Designing a minibinder against a Theileria peptidylprolyl isomerase

A phenylalanine exposed on a helix was the most distinctive feature of the chosen site. It lay within a largely helical surface where greasy side chains alternated with charged ones. The target was a peptidylprolyl isomerase from Theileria, possibly one domain of it, and the binder was an 80-residue miniprotein. All structures and all effects on binding described here were computed, and none was measured in an experiment.

Target sequence: MIQLDYAFPEDEEFLKKFEDVKLSTNLNMAIVNYKLNNFNDSIKHCNEVLSDYPDNLKALTRKAMSFMALCKLNEARSILMKILQLDENSEYAKKELERIKQIVTNK
Starting binder: MEEEEFDIEEFKEFGNDKEIKYLASSLKKLDSDIKELKRILKFLPDEELKEFKNALKELEKMRKLIVKRLKRIKKERKKR

In silico complex, binder last:
Amino acid sequence: MIQLDYAFPEDEEFLKKFEDVKLSTNLNMAIVNYKLNNFNDSIKHCNEVLSDYPDNLKALTRKAMSFMALCKLNEARSILMKILQLDENSEYAKKELERIKQIVTNK
Amino acid sequence: MEEEEFDIEEFKEFGNDKEIKYLASSLKKLDSDIKELKRILKFLPDEELKEFKNALKELEKMRKLIVKRLKRIKKERKKR
């Protein structure tokens, strides 16, 4: 939590803009690292978002994608289940959970 | 460059000021993020760069705002 001593309107606008830029930066770094196959670094930036915004669906989704790419299916399943708790109609989470089920049962 | 390169060492004498301390640590984190993003973007194809170059531009704008606020605070503290 960030506390400024001054109660000027531009202080609230400055603080909000700074937080928005921090959030978008970590999400963008998660995407870029994912595209470069740096999946652990992608997860690192997702975790930076989730430490402040535990229910951010973009970060959860990128984290699940990165675990899938690492073949860490148990970790991916855990994140996908949380995505469904937050958005019960997530076609992405439903599709990936079915994919994990097929991988596990279809050697 | 109109703004000289920011020197965080100029603010050591204000180390107990909570706002200066917060903004200085934020500036350090922001510079690290800018450096990391610039390095990573060199590895992407040009057609994928536009969105991320806009993100970098926003980071550099925020850096300028933080530096301006720090310089203003330093100036106000010295008038005392």

The phenylalanine was the target's F18. In the starting model, binder residues Y22, S26, M62 and I66 packed against it from helices 2 and 3. Further along, binder I40 and L44 covered the target's V32 and L36, while binder E48 and R69 formed salt bridges with the target's K35 and D11. This design was the first reference.

The first candidate combined L41V, L59S and R69D. In the event of these mutations, predicted affinity for the target would probably decrease, and by a wide margin. L41 had made no steady contact, L59 had packed on the target's T25, and R69 had paired with the target's D11. The variant gave no reliable pose, so its new contacts could not be read. R69D set a negative charge near an acidic residue, which may have contributed. The reference was kept.

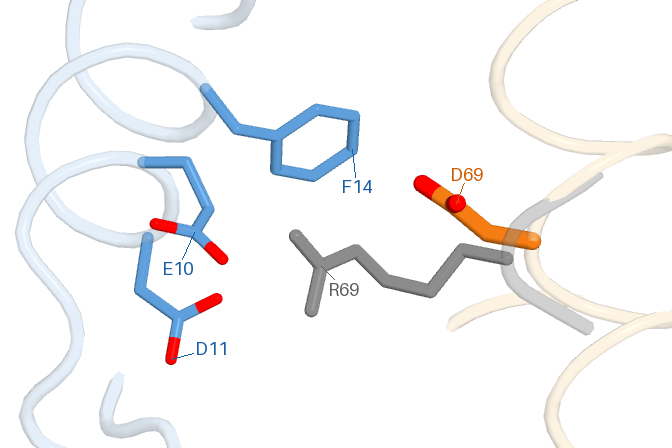
Binder mutation R69D laid onto the earlier design's pose, with the old side chain in gray, the new one in orange and target residues E10, D11 and F14 in blue. Throughout, dashed lines are the polar contacts of just the one model drawn; the discussion ignores those that don't recur across predictions.

The second candidate paired E48A with F52M. Scored against the target, the variant showed essentially no predicted change in affinity. A48 lost both the packing and the salt bridge that E48 had made with the target's K35. M52 still packed on the target's N28 and V32, as F52 had, plausibly because both side chains are large and nonpolar. Elsewhere, binder R72 gained a salt bridge with the target's D11. Neither mutation was carried forward.

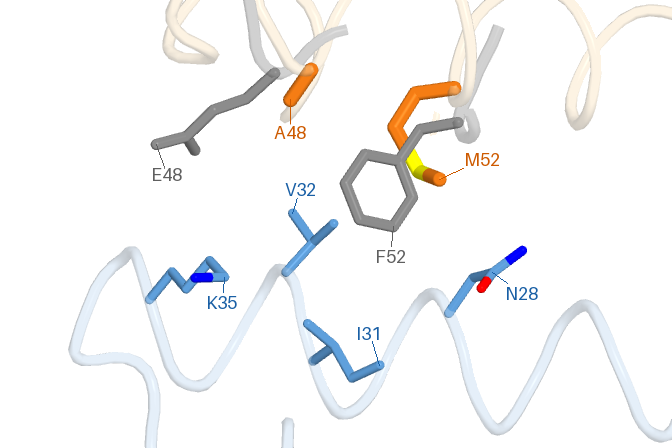
Binder mutations E48A and F52M, with target residues N28, I31, V32 and K35.

The third candidate carried S26I and K29R. There was reason to expect that the pair would make binding weaker, according to the prediction. S26 had packed on the target's F18, and K29 had only a marginal contact with the target's E48. No dependable pose emerged for the variant. K29R preserved the positive charge, whereas S26I added bulk beside F18, so crowding there was one possible cause. The reference stood.

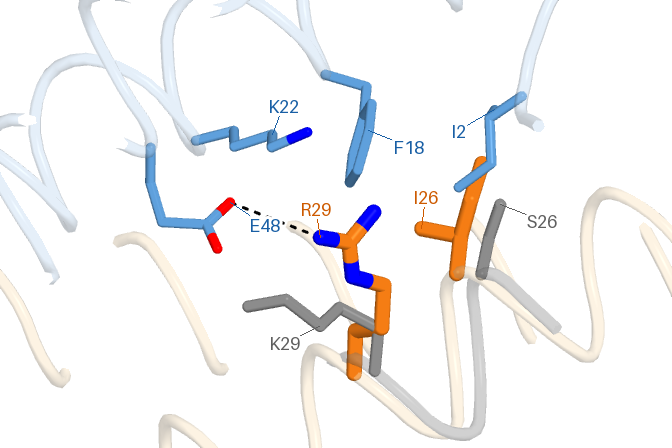
Binder mutations S26I and K29R, with target residues I2, F18, K22 and E48.

The fourth candidate was a single mutation, A55N on helix 3. In the event of A55N, affinity for the target would probably increase, by the model's estimate. A55 had come only marginally near the target's N28. N55 hydrogen-bonded to the target's T25 and N28 and also packed on T25. The likely reason was that a polar side chain suited these polar neighbors better than alanine. A55N was carried into the new reference.

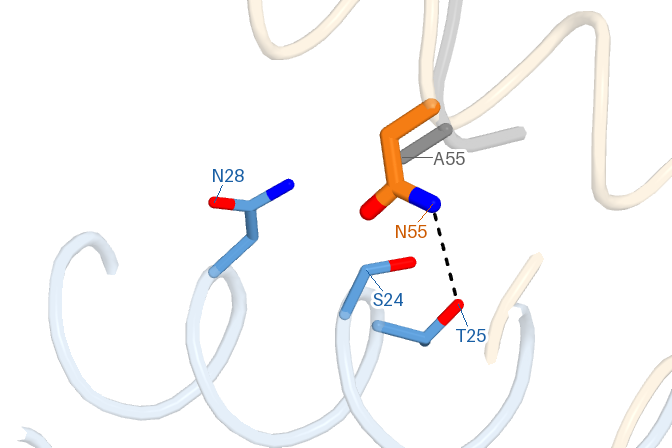
Binder mutation A55N, with target residues S24, T25 and N28.

The fifth candidate combined I40L and F52L. Scored against the target, it gave no appreciable change in predicted affinity. I40 had packed on the target's V32 and L36, and L40 kept only V32. L52 retained the contacts of F52 with the target's N28 and V32. Both mutations exchanged one nonpolar side chain for another, which may be why so little changed. The reference remained in place.

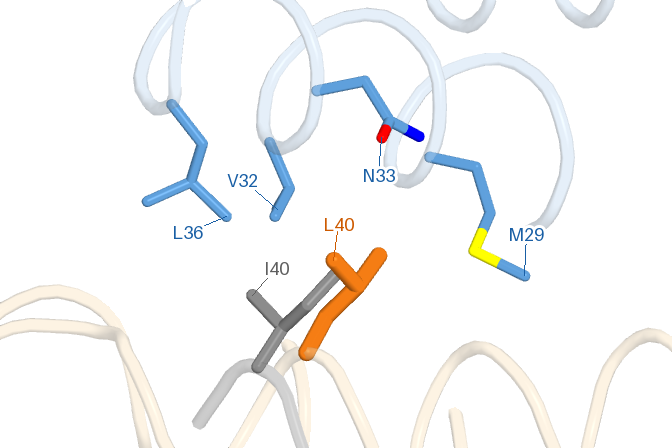
Binder mutation I40L, with target residues M29, V32, N33 and L36.

The sixth candidate brought together I40Y, M62L and R69Y. There was reason to expect weaker binding from the prediction. Y40 kept the target's V32 and L36 and added K35. M62 had packed on the target's F14, K17 and F18, while L62 touched F18 and V21. R69 had formed a salt bridge with the target's D11; Y69 replaced it with a hydrogen bond and also packed on the target's L4, D11 and F14. The lost charge pairing may have mattered, although the three effects could not be separated. None was adopted.

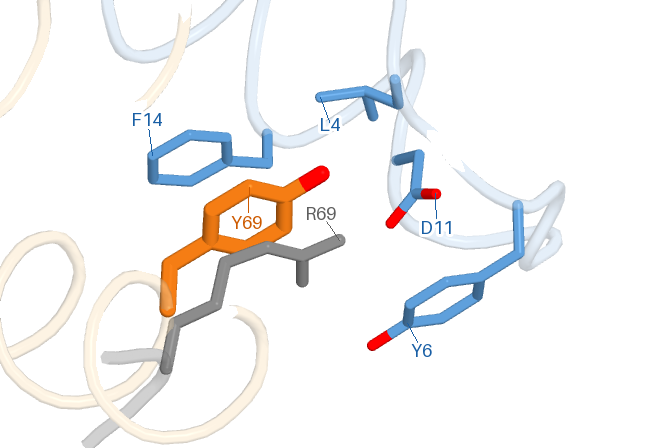
Binder mutation R69Y, with target residues L4, Y6, D11 and F14.

The seventh candidate joined K29Y to E48D. In the event of both mutations, predicted affinity would probably decrease. K29 had formed a salt bridge with the target's E48, whereas Y29 packed on the target's K22 and hydrogen-bonded to N26. D48 kept the salt bridge with the target's K35 and packed on it as well. The loss of positive charge opposite the target's E48 was a plausible reason. The reference was unchanged.

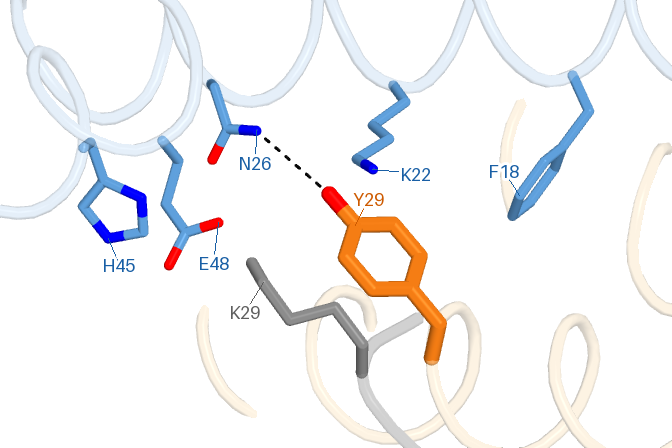
Binder mutation K29Y, with target residues F18, K22, N26, H45 and E48.

The eighth candidate contained L30V, F52R and E58R. Scored against the target, it showed a predicted loss in affinity. L30 had packed on the target's F18, but V30 made no steady contact. R52 kept the target's V32 and lost N28, while R58 gained a hydrogen bond to the target's S24. A charged arginine was probably a poor replacement for phenylalanine beside V32, though the shorter V30 may also have contributed. All three were dropped.

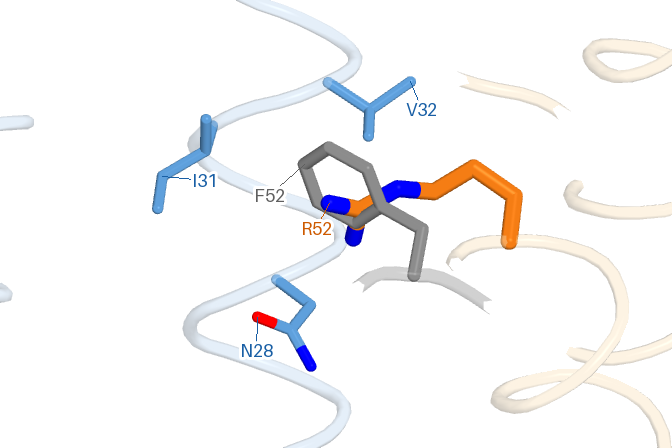
Binder mutation F52R, with target residues N28, I31 and V32.

The ninth candidate paired E51T with F52M. There was reason to expect much stronger binding, according to the prediction. T51, like E51, came only marginally near the target's N28, and M52 packed on the target's N28 and V32 just as F52 had. The contacts therefore did not explain the size of the gain, nor did they show which mutation was responsible. Both entered the new reference.

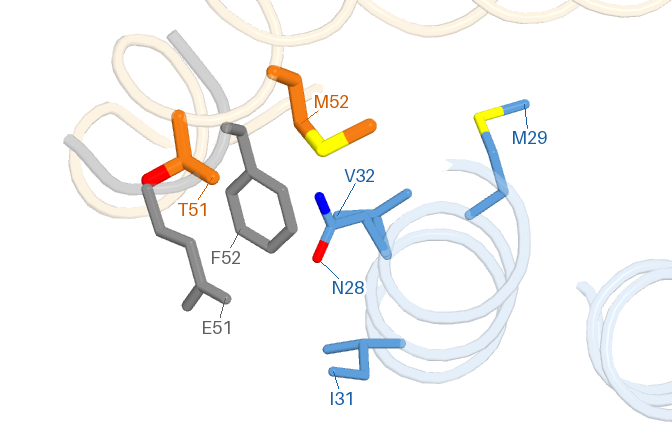
Binder mutations E51T and F52M, with target residues N28, M29, I31 and V32.

The tenth candidate carried D33Y, L65K and R77K. In the event of these mutations, predicted affinity would probably stay put. Y33 turned marginal contacts into packing on the target's K22, T25 and N26, with hydrogen bonds to N26 and E48. K65 lost the packing of L65 on the target's F14 and lay near the like-charged K17. Position 77 made no steady contact before or after. Gains at 33 may have offset losses at 65. The reference was retained.

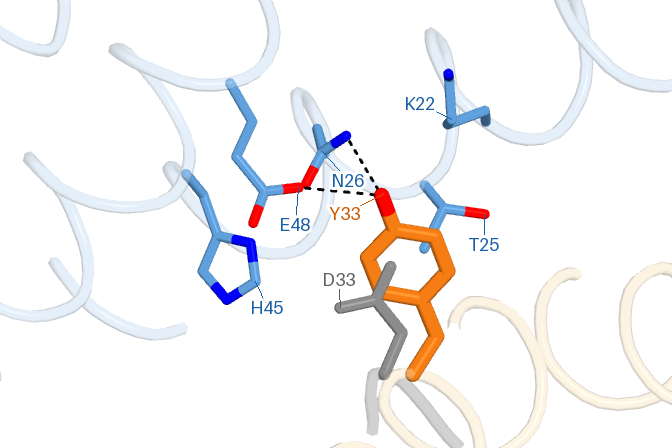
Binder mutation D33Y, with target residues K22, T25, N26, H45 and E48.

The eleventh candidate combined K18L, E48D and M62R. Scored against the target, it showed a large predicted loss in affinity. L18 made only a marginal contact, as K18 had, and D48 kept the packing and salt bridge of E48. M62 had packed on the target's F14, K17 and F18; R62 lost F18, though it hydrogen-bonded to the backbone of F14. A positive charge in this greasy patch, close to the target's K17, was a likely problem. None was carried forward.

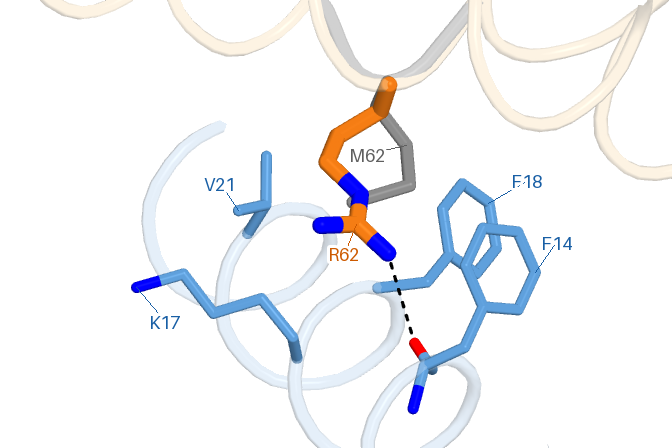
Binder mutation M62R, with target residues F14, K17, F18 and V21.

The twelfth candidate held L23I, L44K and N55S. There was reason to expect much weaker binding from the prediction. I23 lost the packing of L23 on the target's F14. K44 was left with a marginal contact to the target's L36 where L44 had packed on V32 and L36. S55 kept the hydrogen bond to the target's N28 but lost T25. The salt bridge from binder E48 to the target's K35 also disappeared. Replacing a nonpolar leucine with a charged lysine at 44 may have been costly, but the shares were not separable. The reference stood.

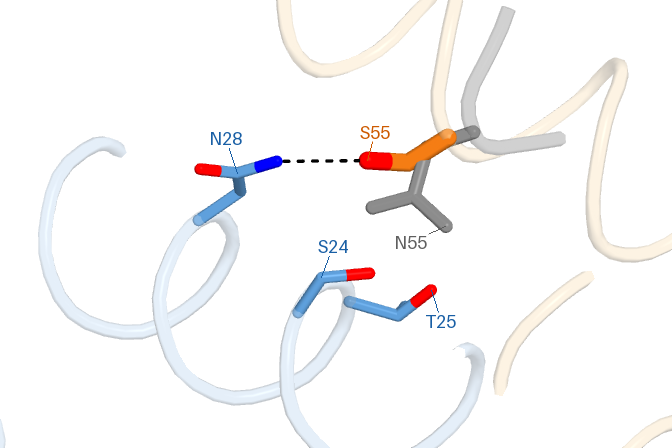
Binder mutation N55S, with target residues S24, T25 and N28.

The thirteenth candidate combined K29I, I40T and M62F. In the event of all three, predicted affinity would probably decrease sharply. I29 lost the packing of K29 on the target's E48. T40 packed on the target's L36 instead of M29. F62 kept the target's F14, K17 and F18 and added V21, so the loss was not evident from its own contacts. Binder Y22, L23 and L44 each lost a nonpolar contact, and the smaller, more polar T40 may have weakened the packing further. The mutations were set aside.

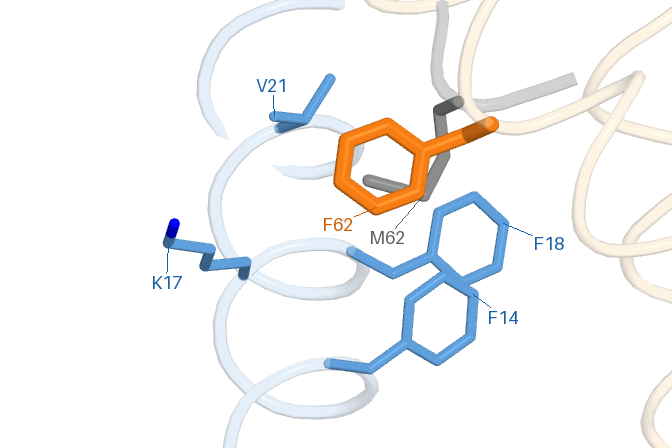
Binder mutation M62F, with target residues F14, K17, F18 and V21.

The fourteenth candidate joined I40F, E58I and L59I. Scored against the target, it showed a large predicted loss in affinity. F40 exchanged the target's M29 for V32, N33 and L36, I58 gained packing on V21, and I59 kept T25. However, binder L44 lost the target's V32, and binder E48 lost its packing and salt bridge with K35. The bulk of F40 may have disturbed these neighbors, although this was not isolated. The reference was kept.

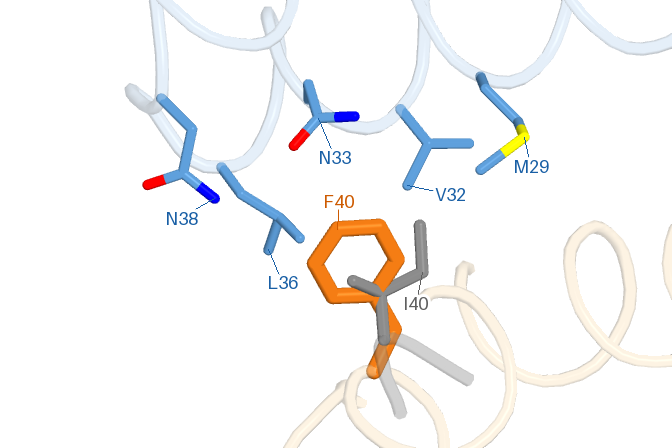
Binder mutation I40F, with target residues M29, V32, N33, L36 and N38.

The fifteenth candidate carried F11L, E19Q and E48D. There was reason to expect stronger binding, according to the prediction. Position 11 made no steady contact in either form. E19 had packed on the target's L4, whereas Q19 came marginally near D11. D48 kept the target's V32 and the salt bridge with K35, and binder E47 gained a second salt bridge with K35. Removing a negative charge near the target's D11 may have helped, but no single mutation could be credited. All three entered the new reference.

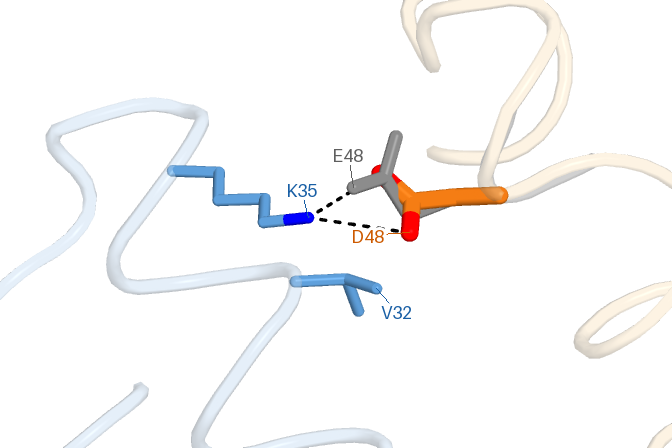
Binder mutation E48D, with target residues V32 and K35.

The sixteenth candidate paired D33M with M62L. In the event of both mutations, predicted affinity would probably decrease. M33 packed on the target's K22 and T25, which D33 had only approached. L62 kept the contacts of M62 with the target's F14, F18 and V21. Binder E36 lost a hydrogen bond to the target's N33, and binder R69 lost its packing on F14. These losses may have contributed, but the contacts gave no clear explanation. The reference was not replaced.

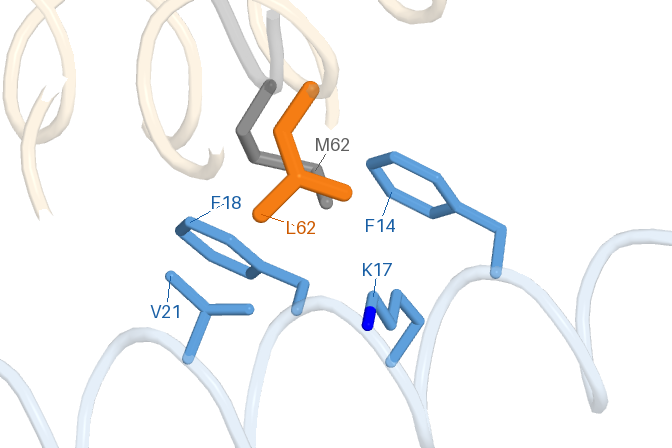
Binder mutation M62L, with target residues F14, K17, F18 and V21.

The best design was therefore the fifteenth candidate, which differed from the start by F11L, E19Q, E48D, E51T, F52M and A55N. Its binding was predicted to be far stronger than that of the starting design.

Final binder: MEEEEFDIEELKEFGNDKQIKYLASSLKKLDSDIKELKRILKFLPDEDLKTMKNNLKELEKMRKLIVKRLKRIKKERKKR

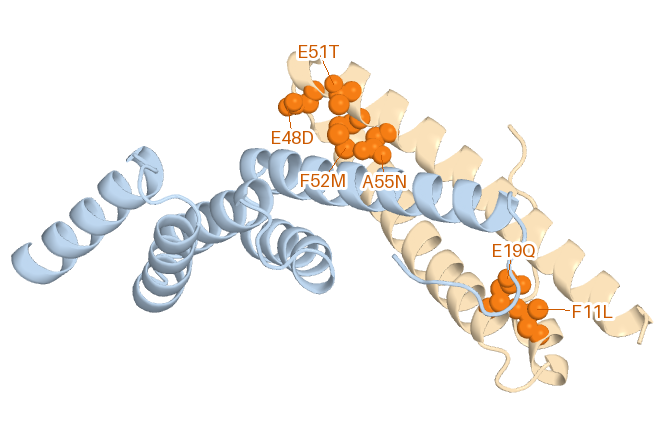
The whole final complex, with the target in pale blue, the binder in pale orange and the side chains that differ from the start as orange spheres.

Taken together, the predictions favored a binder that met this target with a greasy core and well-placed polar groups at its edges. Around the target's F14 and F18, they favored nonpolar packing from Y22, L23, M62 and I66, with the small S26 alongside. M62 outlasted leucine, arginine and phenylalanine, though each was tried only in combination. Near the target's M29, V32 and L36, nonpolar side chains at 40, 44 and 52 were preferred. Leucine appeared tolerable at 40 and 52, whereas tyrosine, threonine and phenylalanine at 40, and arginine at 52, all came in weaker combinations.

The clearest single lesson was N55, whose amide suited the target's T25 and N28. Arginine at 69 matched the target's D11, and lysine at 29 suited the target's E48; their replacements appeared only in weaker combinations. An acid at 48 could pair with the target's K35, but its value remained uncertain, because alanine there, alongside F52M, left the prediction unchanged. The predictions advised against positive charge at 62 near the target's K17, negative charge at 69 facing D11, and added bulk at 26, with the caution that none of these was tested alone.